# Nanobody design against a Woesearchaeota ArsR family regulator

The target is an ArsR family transcriptional regulator from Candidatus Woesearchaeota.

Target sequence: MERRSKDQIIKEIIKILEKGELSVNEIARKIKANWSTTNNALELLKGLEIVKEIITTPKIRIFRLIKKKG

Starting nanobody binder (both chains numbered sequentially): QVQLVESGGGLVQAGDSLTLSCAASGRTSRINAMGWFRQHPGKEREFVASIIVKIGITYYADSVKGRFTISRDDVKNMVYLQMNSLKPEDTAVYYCAAVLAGLLDKDPDDVDYWGQGTQVTVSS

Predicted structure:
């Protein structure tokens, strides 16, 4: 019941990022997934140019959707 | 610019199948998702189905799950809607839609590009 497909996790990440930018930790907490699962999904989405990493430090990575509308 | 052209609409009987096609042209590499909305007479456009083009993840309205299937041909820049077990309530103008970012799911105001629409009529 709590084992979501990778597709489900990706949809959830895209949906919560529609509201603004979030860190990996914030996304993981909101979708109730572990950090590694969340990070791996974000790396995939980044490679596909669906999301963009806007802040990268040793302690925090912040992502947003790549959008065209204002 | 992106242009979307629908085809495949027509008149069918309840229980029949029909395939709609949408051809995308122009700067299609920037499209994140494509899909279909439909508009019943006198109503607002409602979401039907979508696909995230780069990874093939699909999303369906509850009213069509199990009956409709969306798919994509990357080579031809085509998106298809296979409609099985058609019902009179599926009668509508079907619009191809595309977004440059995010999901194509429920809100027609988020759509970046629309096609002109193709009529599907299902008689009982």

All structures and binding changes here are computed predictions, not experimental observations.

## 1. Position 101 in CDR3

With A to R at position 101, the binder is predicted to grip the target about as tightly as the starting design, which is the first reference. Neither settles into a reliable binding position, so there are no contacts to compare. The reference stays.

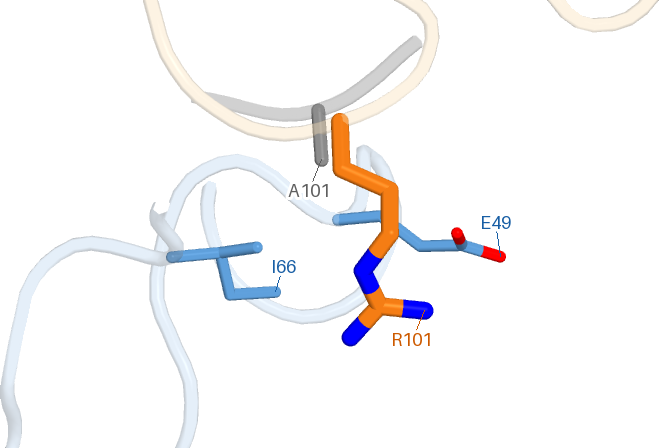
A to R at position 101 near target E49 and I66, with the old binder overlaid on the new pose (old side chain gray, new orange, target residues blue). The close-ups each come from a single predicted structure, whose polar contacts are dashed; the description keeps to bonds found in a majority of the models.

## 2. Position 110 in CDR3

For the mutant with D to S at position 110, predicted affinity holds steady. Removing this negative charge leaves the binder's placement uncertain, and the change is dropped.

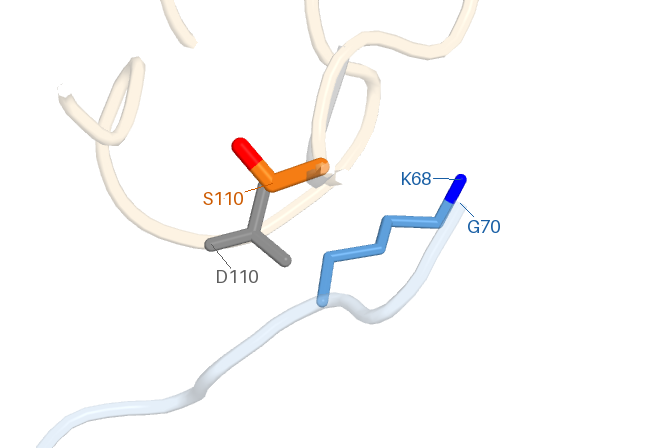
D to S at position 110 near target K68 and G70, with the old binder overlaid on the new pose.

## 3. Position 59 in CDR2

With Y to W at position 59, the predicted grip tightens. The binder now has a credible pose, with W59 resting against K11 and I14 on a target helix. The larger indole ring probably covers the isoleucine and the lysine's hydrocarbon stem better than tyrosine can. This mutant becomes the reference.

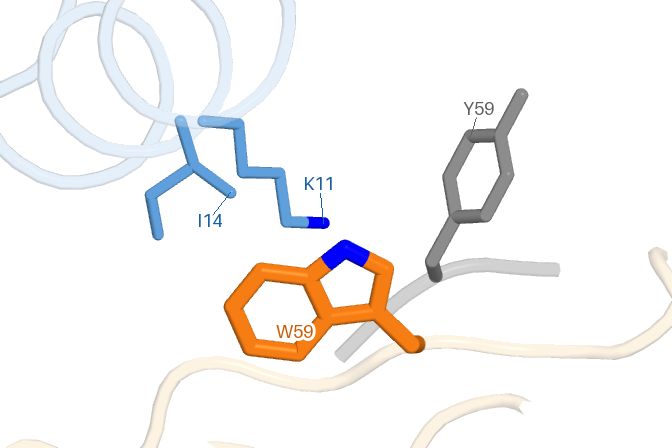
Y to W at position 59, with target K11 and I14.

## 4. Position 57 in CDR2

Modeling suggests that I to R at position 57 greatly loosens binding relative to the reference. Binder I57 lies against target D7, I10 and K11, whereas the mutant has no dependable pose. Arginine could in principle pair with D7, but a long, charged side chain likely fits poorly beside I10 and the positive K11. I57 stays.

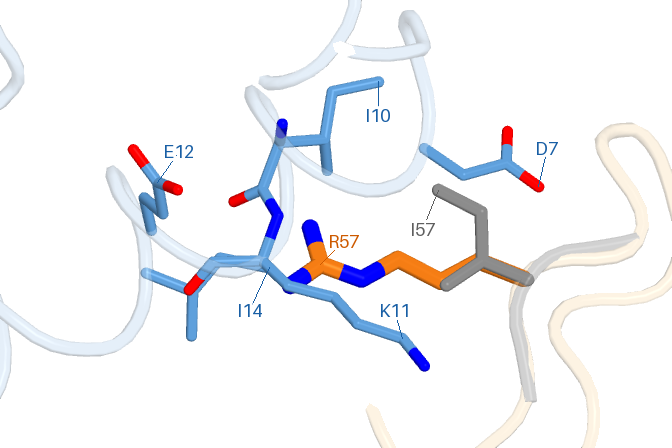
I to R at position 57, overlaid on the reference pose with target D7, I10, K11, E12 and I14.

## 5. Position 101 in CDR3

The form with A to G at position 101 is expected to grip the target just as tightly as the reference. Binder A101 only grazes target E49 and K68, and glycine keeps just the glancing contact with K68. The salt bridge from binder D109 to target K69 also disappears, so neither it nor the methyl group seems to contribute much. The reference is unchanged.

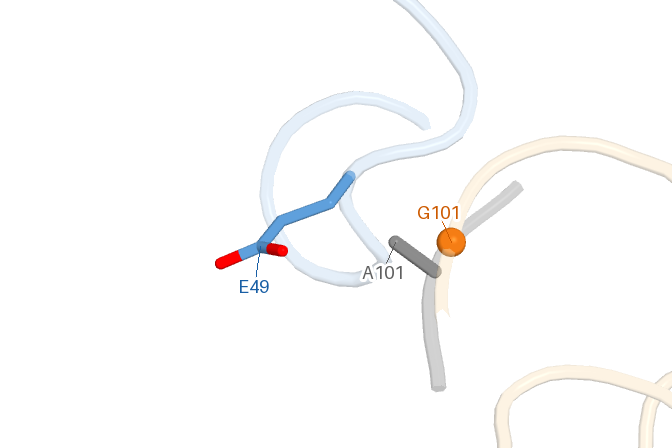
A to G at position 101, with target E49.

## 6. Position 111 in CDR3

For V to A at position 111, computed affinity stays about level. Neither side chain makes lasting contact with the target. Binder D109 again loses its salt bridge to target K69 at no evident cost, and the change is not kept.

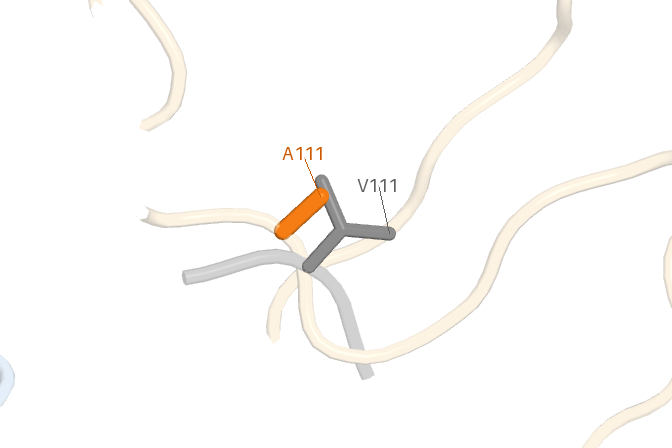
V to A at position 111, with no target residue close enough to draw.

## 7. Position 107 in CDR3

With D to Q at position 107, the modeled grip neither tightens nor loosens. Neither the acid nor the neutral amide engages the target consistently, which may be why the charge matters little. The bridge between binder D109 and target K69 is lost here too. The reference stands.

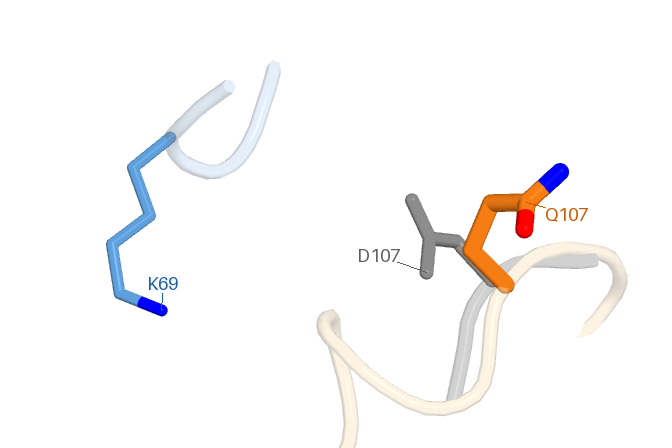
D to Q at position 107, with target K69.

## 8. Position 104 in CDR3

The modeled complex suggests that L to Y at position 104 leaves binding essentially unchanged. Like the leucine, the tyrosine finds no stable partner on the target, so its ring and hydroxyl appear to go unused. L104 is retained.

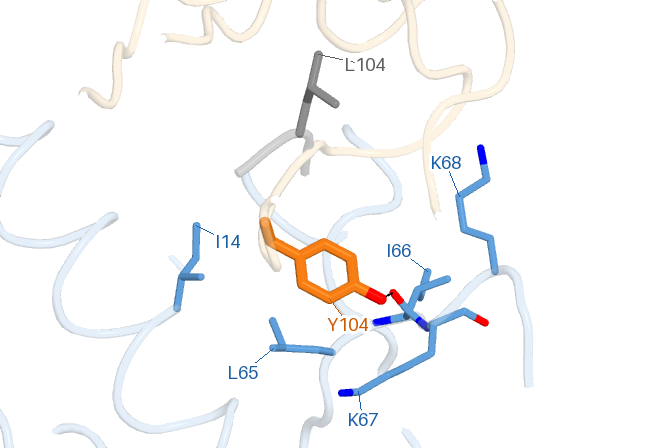
L to Y at position 104 near target I14, L65, I66, K67 and K68, with the old binder overlaid on the new pose.

## 9. Position 102 in CDR3

With G to L at position 102, the binder is predicted to hold the target less tightly. Binder G102 makes a backbone-to-backbone hydrogen bond with E49 in a target loop, while the mutant has no well-defined pose. Glycine's lack of a side chain probably lets the backbones approach closely, so it stays.

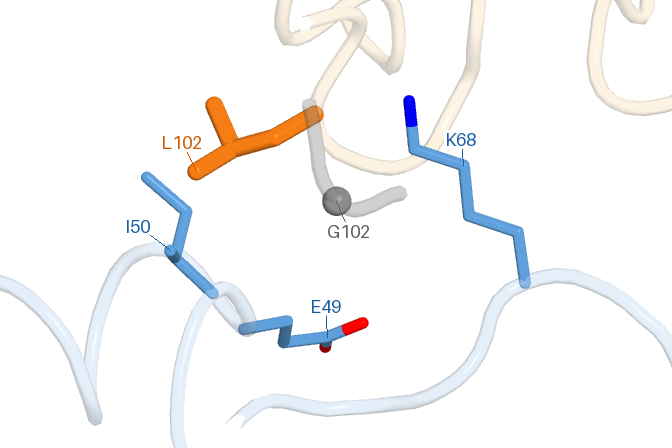
G to L at position 102, overlaid on the reference pose with target E49, I50 and K68.

## 10. Position 33 in CDR1

For A to V at position 33, predicted affinity improves. Neither residue is in steady contact with the target, but binder I52 now meets target I50. Binder D105 also no longer sits near the like charge of target E18, and binder D109 loses its bridge to target K69. Valine may act indirectly, by adjusting how the binder's loops sit. This mutant, carrying V33 and W59, is the new reference.

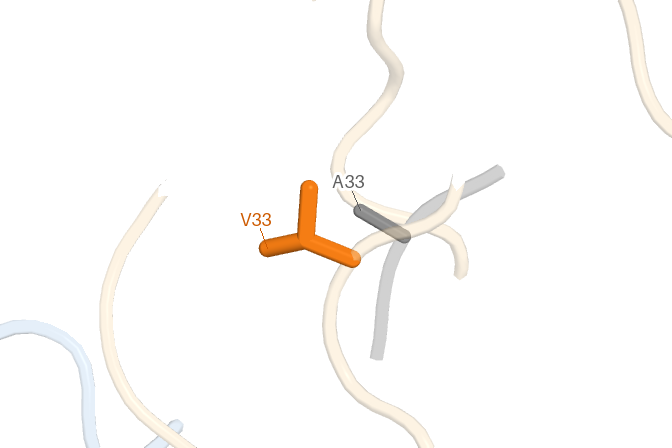
A to V at position 33, with no target residue within drawing range.

## 11. Position 52 in CDR2

With I to V at position 52, the computed grip loosens. Both residues touch target I50, and binder V99 gains a contact with target K68, so the contacts alone do not explain the loss. Valine is one carbon smaller and may fill the space against I50 less completely. I52 is kept.

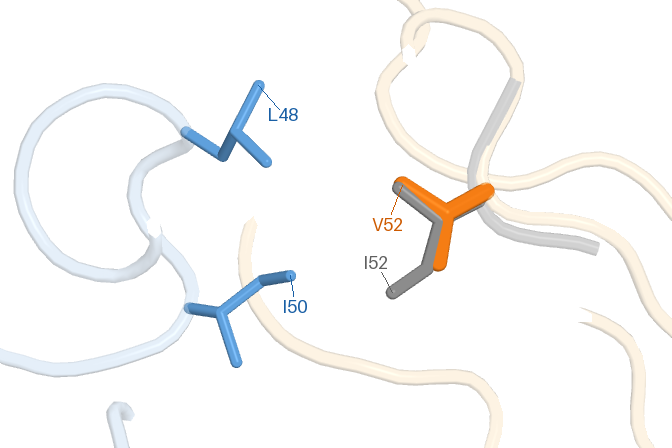
I to V at position 52, with target L48 and I50.

## 12. Position 57 in CDR2

The model indicates that I to N at position 57 weakens binding sharply. Asparagine hydrogen-bonds to target D7, including its backbone, and still touches D7 and I10, but loses isoleucine's contact with target K11. Together with the arginine result, this suggests that nonpolar coverage of the helix is worth more here than new polar bonds. The change is dropped.

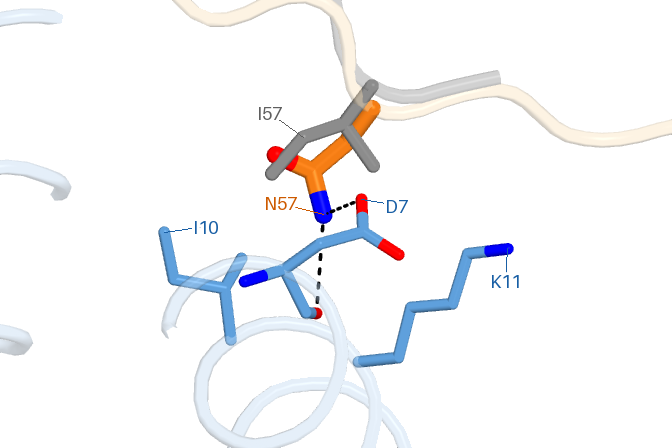
I to N at position 57, with target D7, I10 and K11.

## 13. Position 99 in CDR3

The form with V to P at position 99 is predicted to grip the target more tightly. Neither residue has a persistent target contact, so the contacts offer no explanation. Proline restricts backbone rotation and may help hold CDR3 in a shape suited to binding. P99 joins V33 and W59 in the new reference.

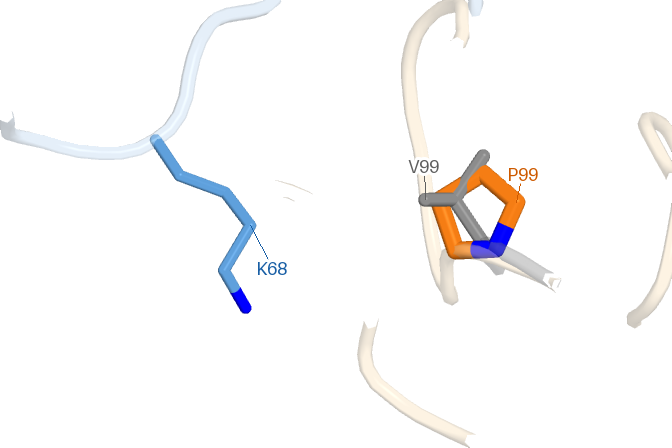
V to P at position 99, with target K68.

## 14. Position 112 in CDR3

For D to F at position 112, expected affinity is about the same. Binder D112 forms a salt bridge with target K68, and phenylalanine gives it up without gaining a lasting contact. The pair seems dispensable, perhaps because water competes for both charges. The reference keeps D112.

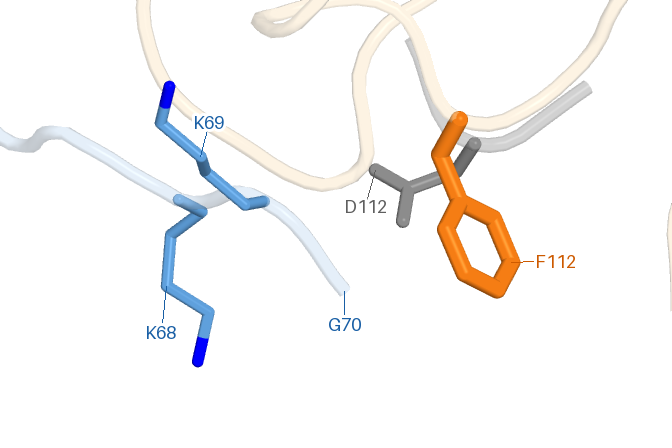
D to F at position 112, with target K68, K69 and G70.

## 15. Position 102 in CDR3

With G to W at position 102, the predicted grip loosens greatly. The backbone hydrogen bond to target E49 disappears and the binder shifts. Tryptophan lies against target I14 and I50, while binder L103 loses both of those contacts. The ring apparently displaces a neighbor that already serves this hydrophobic patch. G102 stays.

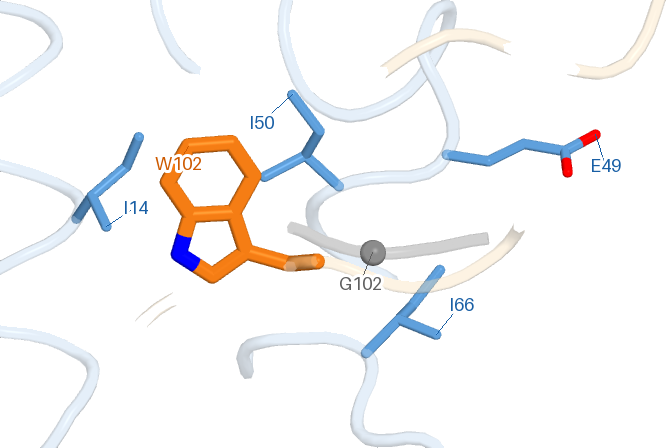
G to W at position 102, with target I14, E49, I50 and I66.

## 16. Position 109 in CDR3

The modeled complex suggests that D to Y at position 109 makes little difference to binding. Both residues merely brush target K68, so neither charge nor aromatic bulk seems important at this spot. The change is not adopted.

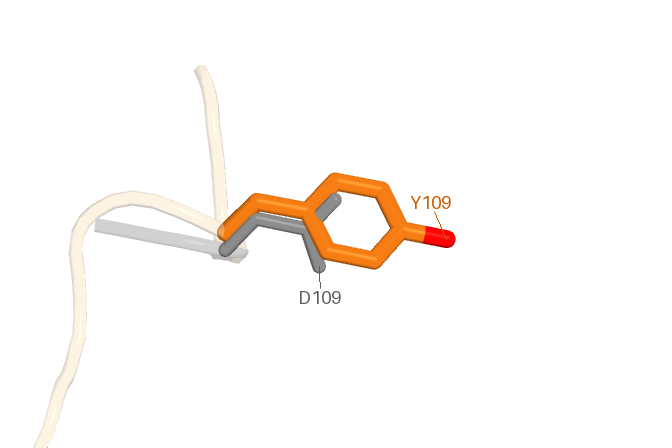
D to Y at position 109, with no target residue near enough to show.

## 17. Position 57 in CDR2

With I to R at position 57, now alongside V33 and P99, the binder is predicted to grip far less tightly. Isoleucine's contacts with target D7, I10 and K11 again give way to an uncertain pose. Gains elsewhere do not appear to offset the loss of this nonpolar anchor, and I57 remains.

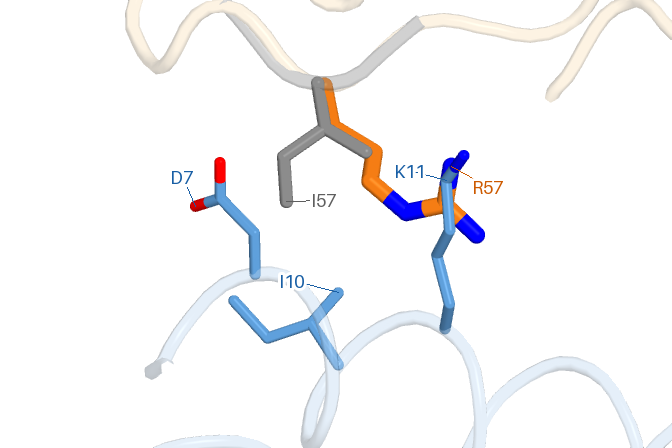
I to R at position 57, overlaid on the reference pose with target D7, I10 and K11.

## 18. Position 102 in CDR3

For G to Y at position 102, computed affinity declines steeply. Tyrosine contacts target L65 and K67 in place of the backbone bond to target E49. Binder N32 also comes away from target L48, and binder L103 from target I14 and I50. As with leucine and tryptophan, bulk here seems incompatible with the loop's close fit. The reference is retained.

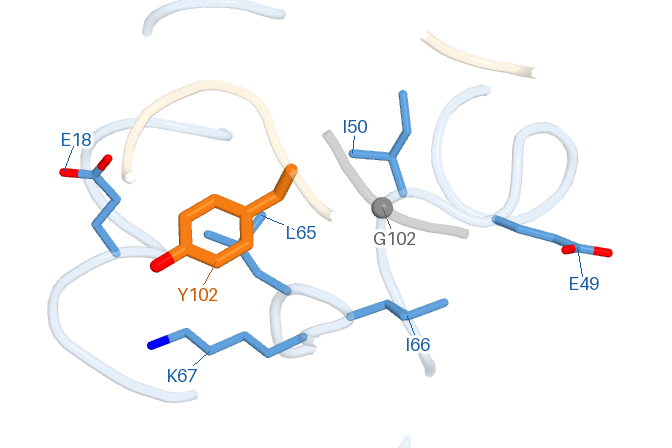
G to Y at position 102, with target E18, E49, I50, L65, I66 and K67.

## Final design

The best design is mutant 13, combining A to V at position 33, Y to W at position 59 and V to P at position 99. It is predicted to bind far better than the starting design, with moderate confidence in the modeled interface.

Final sequence: QVQLVESGGGLVQAGDSLTLSCAASGRTSRINVMGWFRQHPGKEREFVASIIVKIGITWYADSVKGRFTISRDDVKNMVYLQMNSLKPEDTAVYYCAAPLAGLLDKDPDDVDYWGQGTQVTVSS

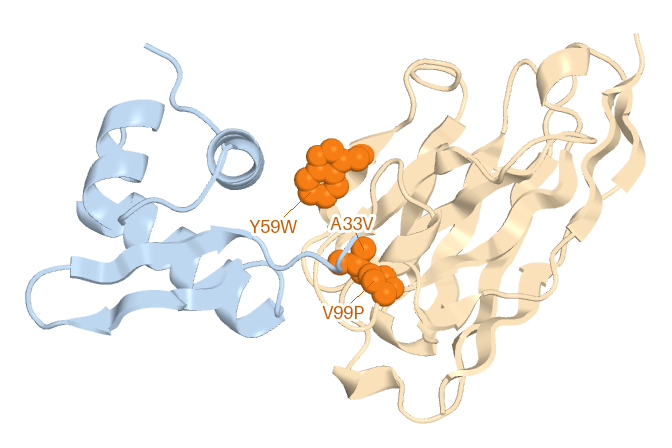
The final complex, with the target pale blue, the binder pale orange and side chains that differ from the start as orange spheres.

## What the target wants from a binder

The predictions favor nonpolar coverage of the target's helical D7, I10, K11 and I14 and its loop residue I50. The binder supplies this through isoleucine at 57, tryptophan at 59, isoleucine at 52 and leucine at 103. Around them, binder I55 meets target L44, binder K54 and N32 meet target L48, and hydrogen bonds join binder N32 to the L48 backbone and the binder T58 backbone to target K11. Positions 32, 54, 55, 58 and 103 are not varied, so their ideal side chains are unknown.

The models also favor glycine at binder position 102, whose backbone bonds to target E49, and valine at 33 and proline at 99, which probably help by shaping the loops. Salt bridges to target K68 and K69 appear optional, and the changes tried at binder positions 101, 104, 107 and 109 to 112 make little predicted difference. The changes to avoid, according to the predictions, are bulky residues at 102, polar or charged residues at 57, and shortening isoleucine at 52.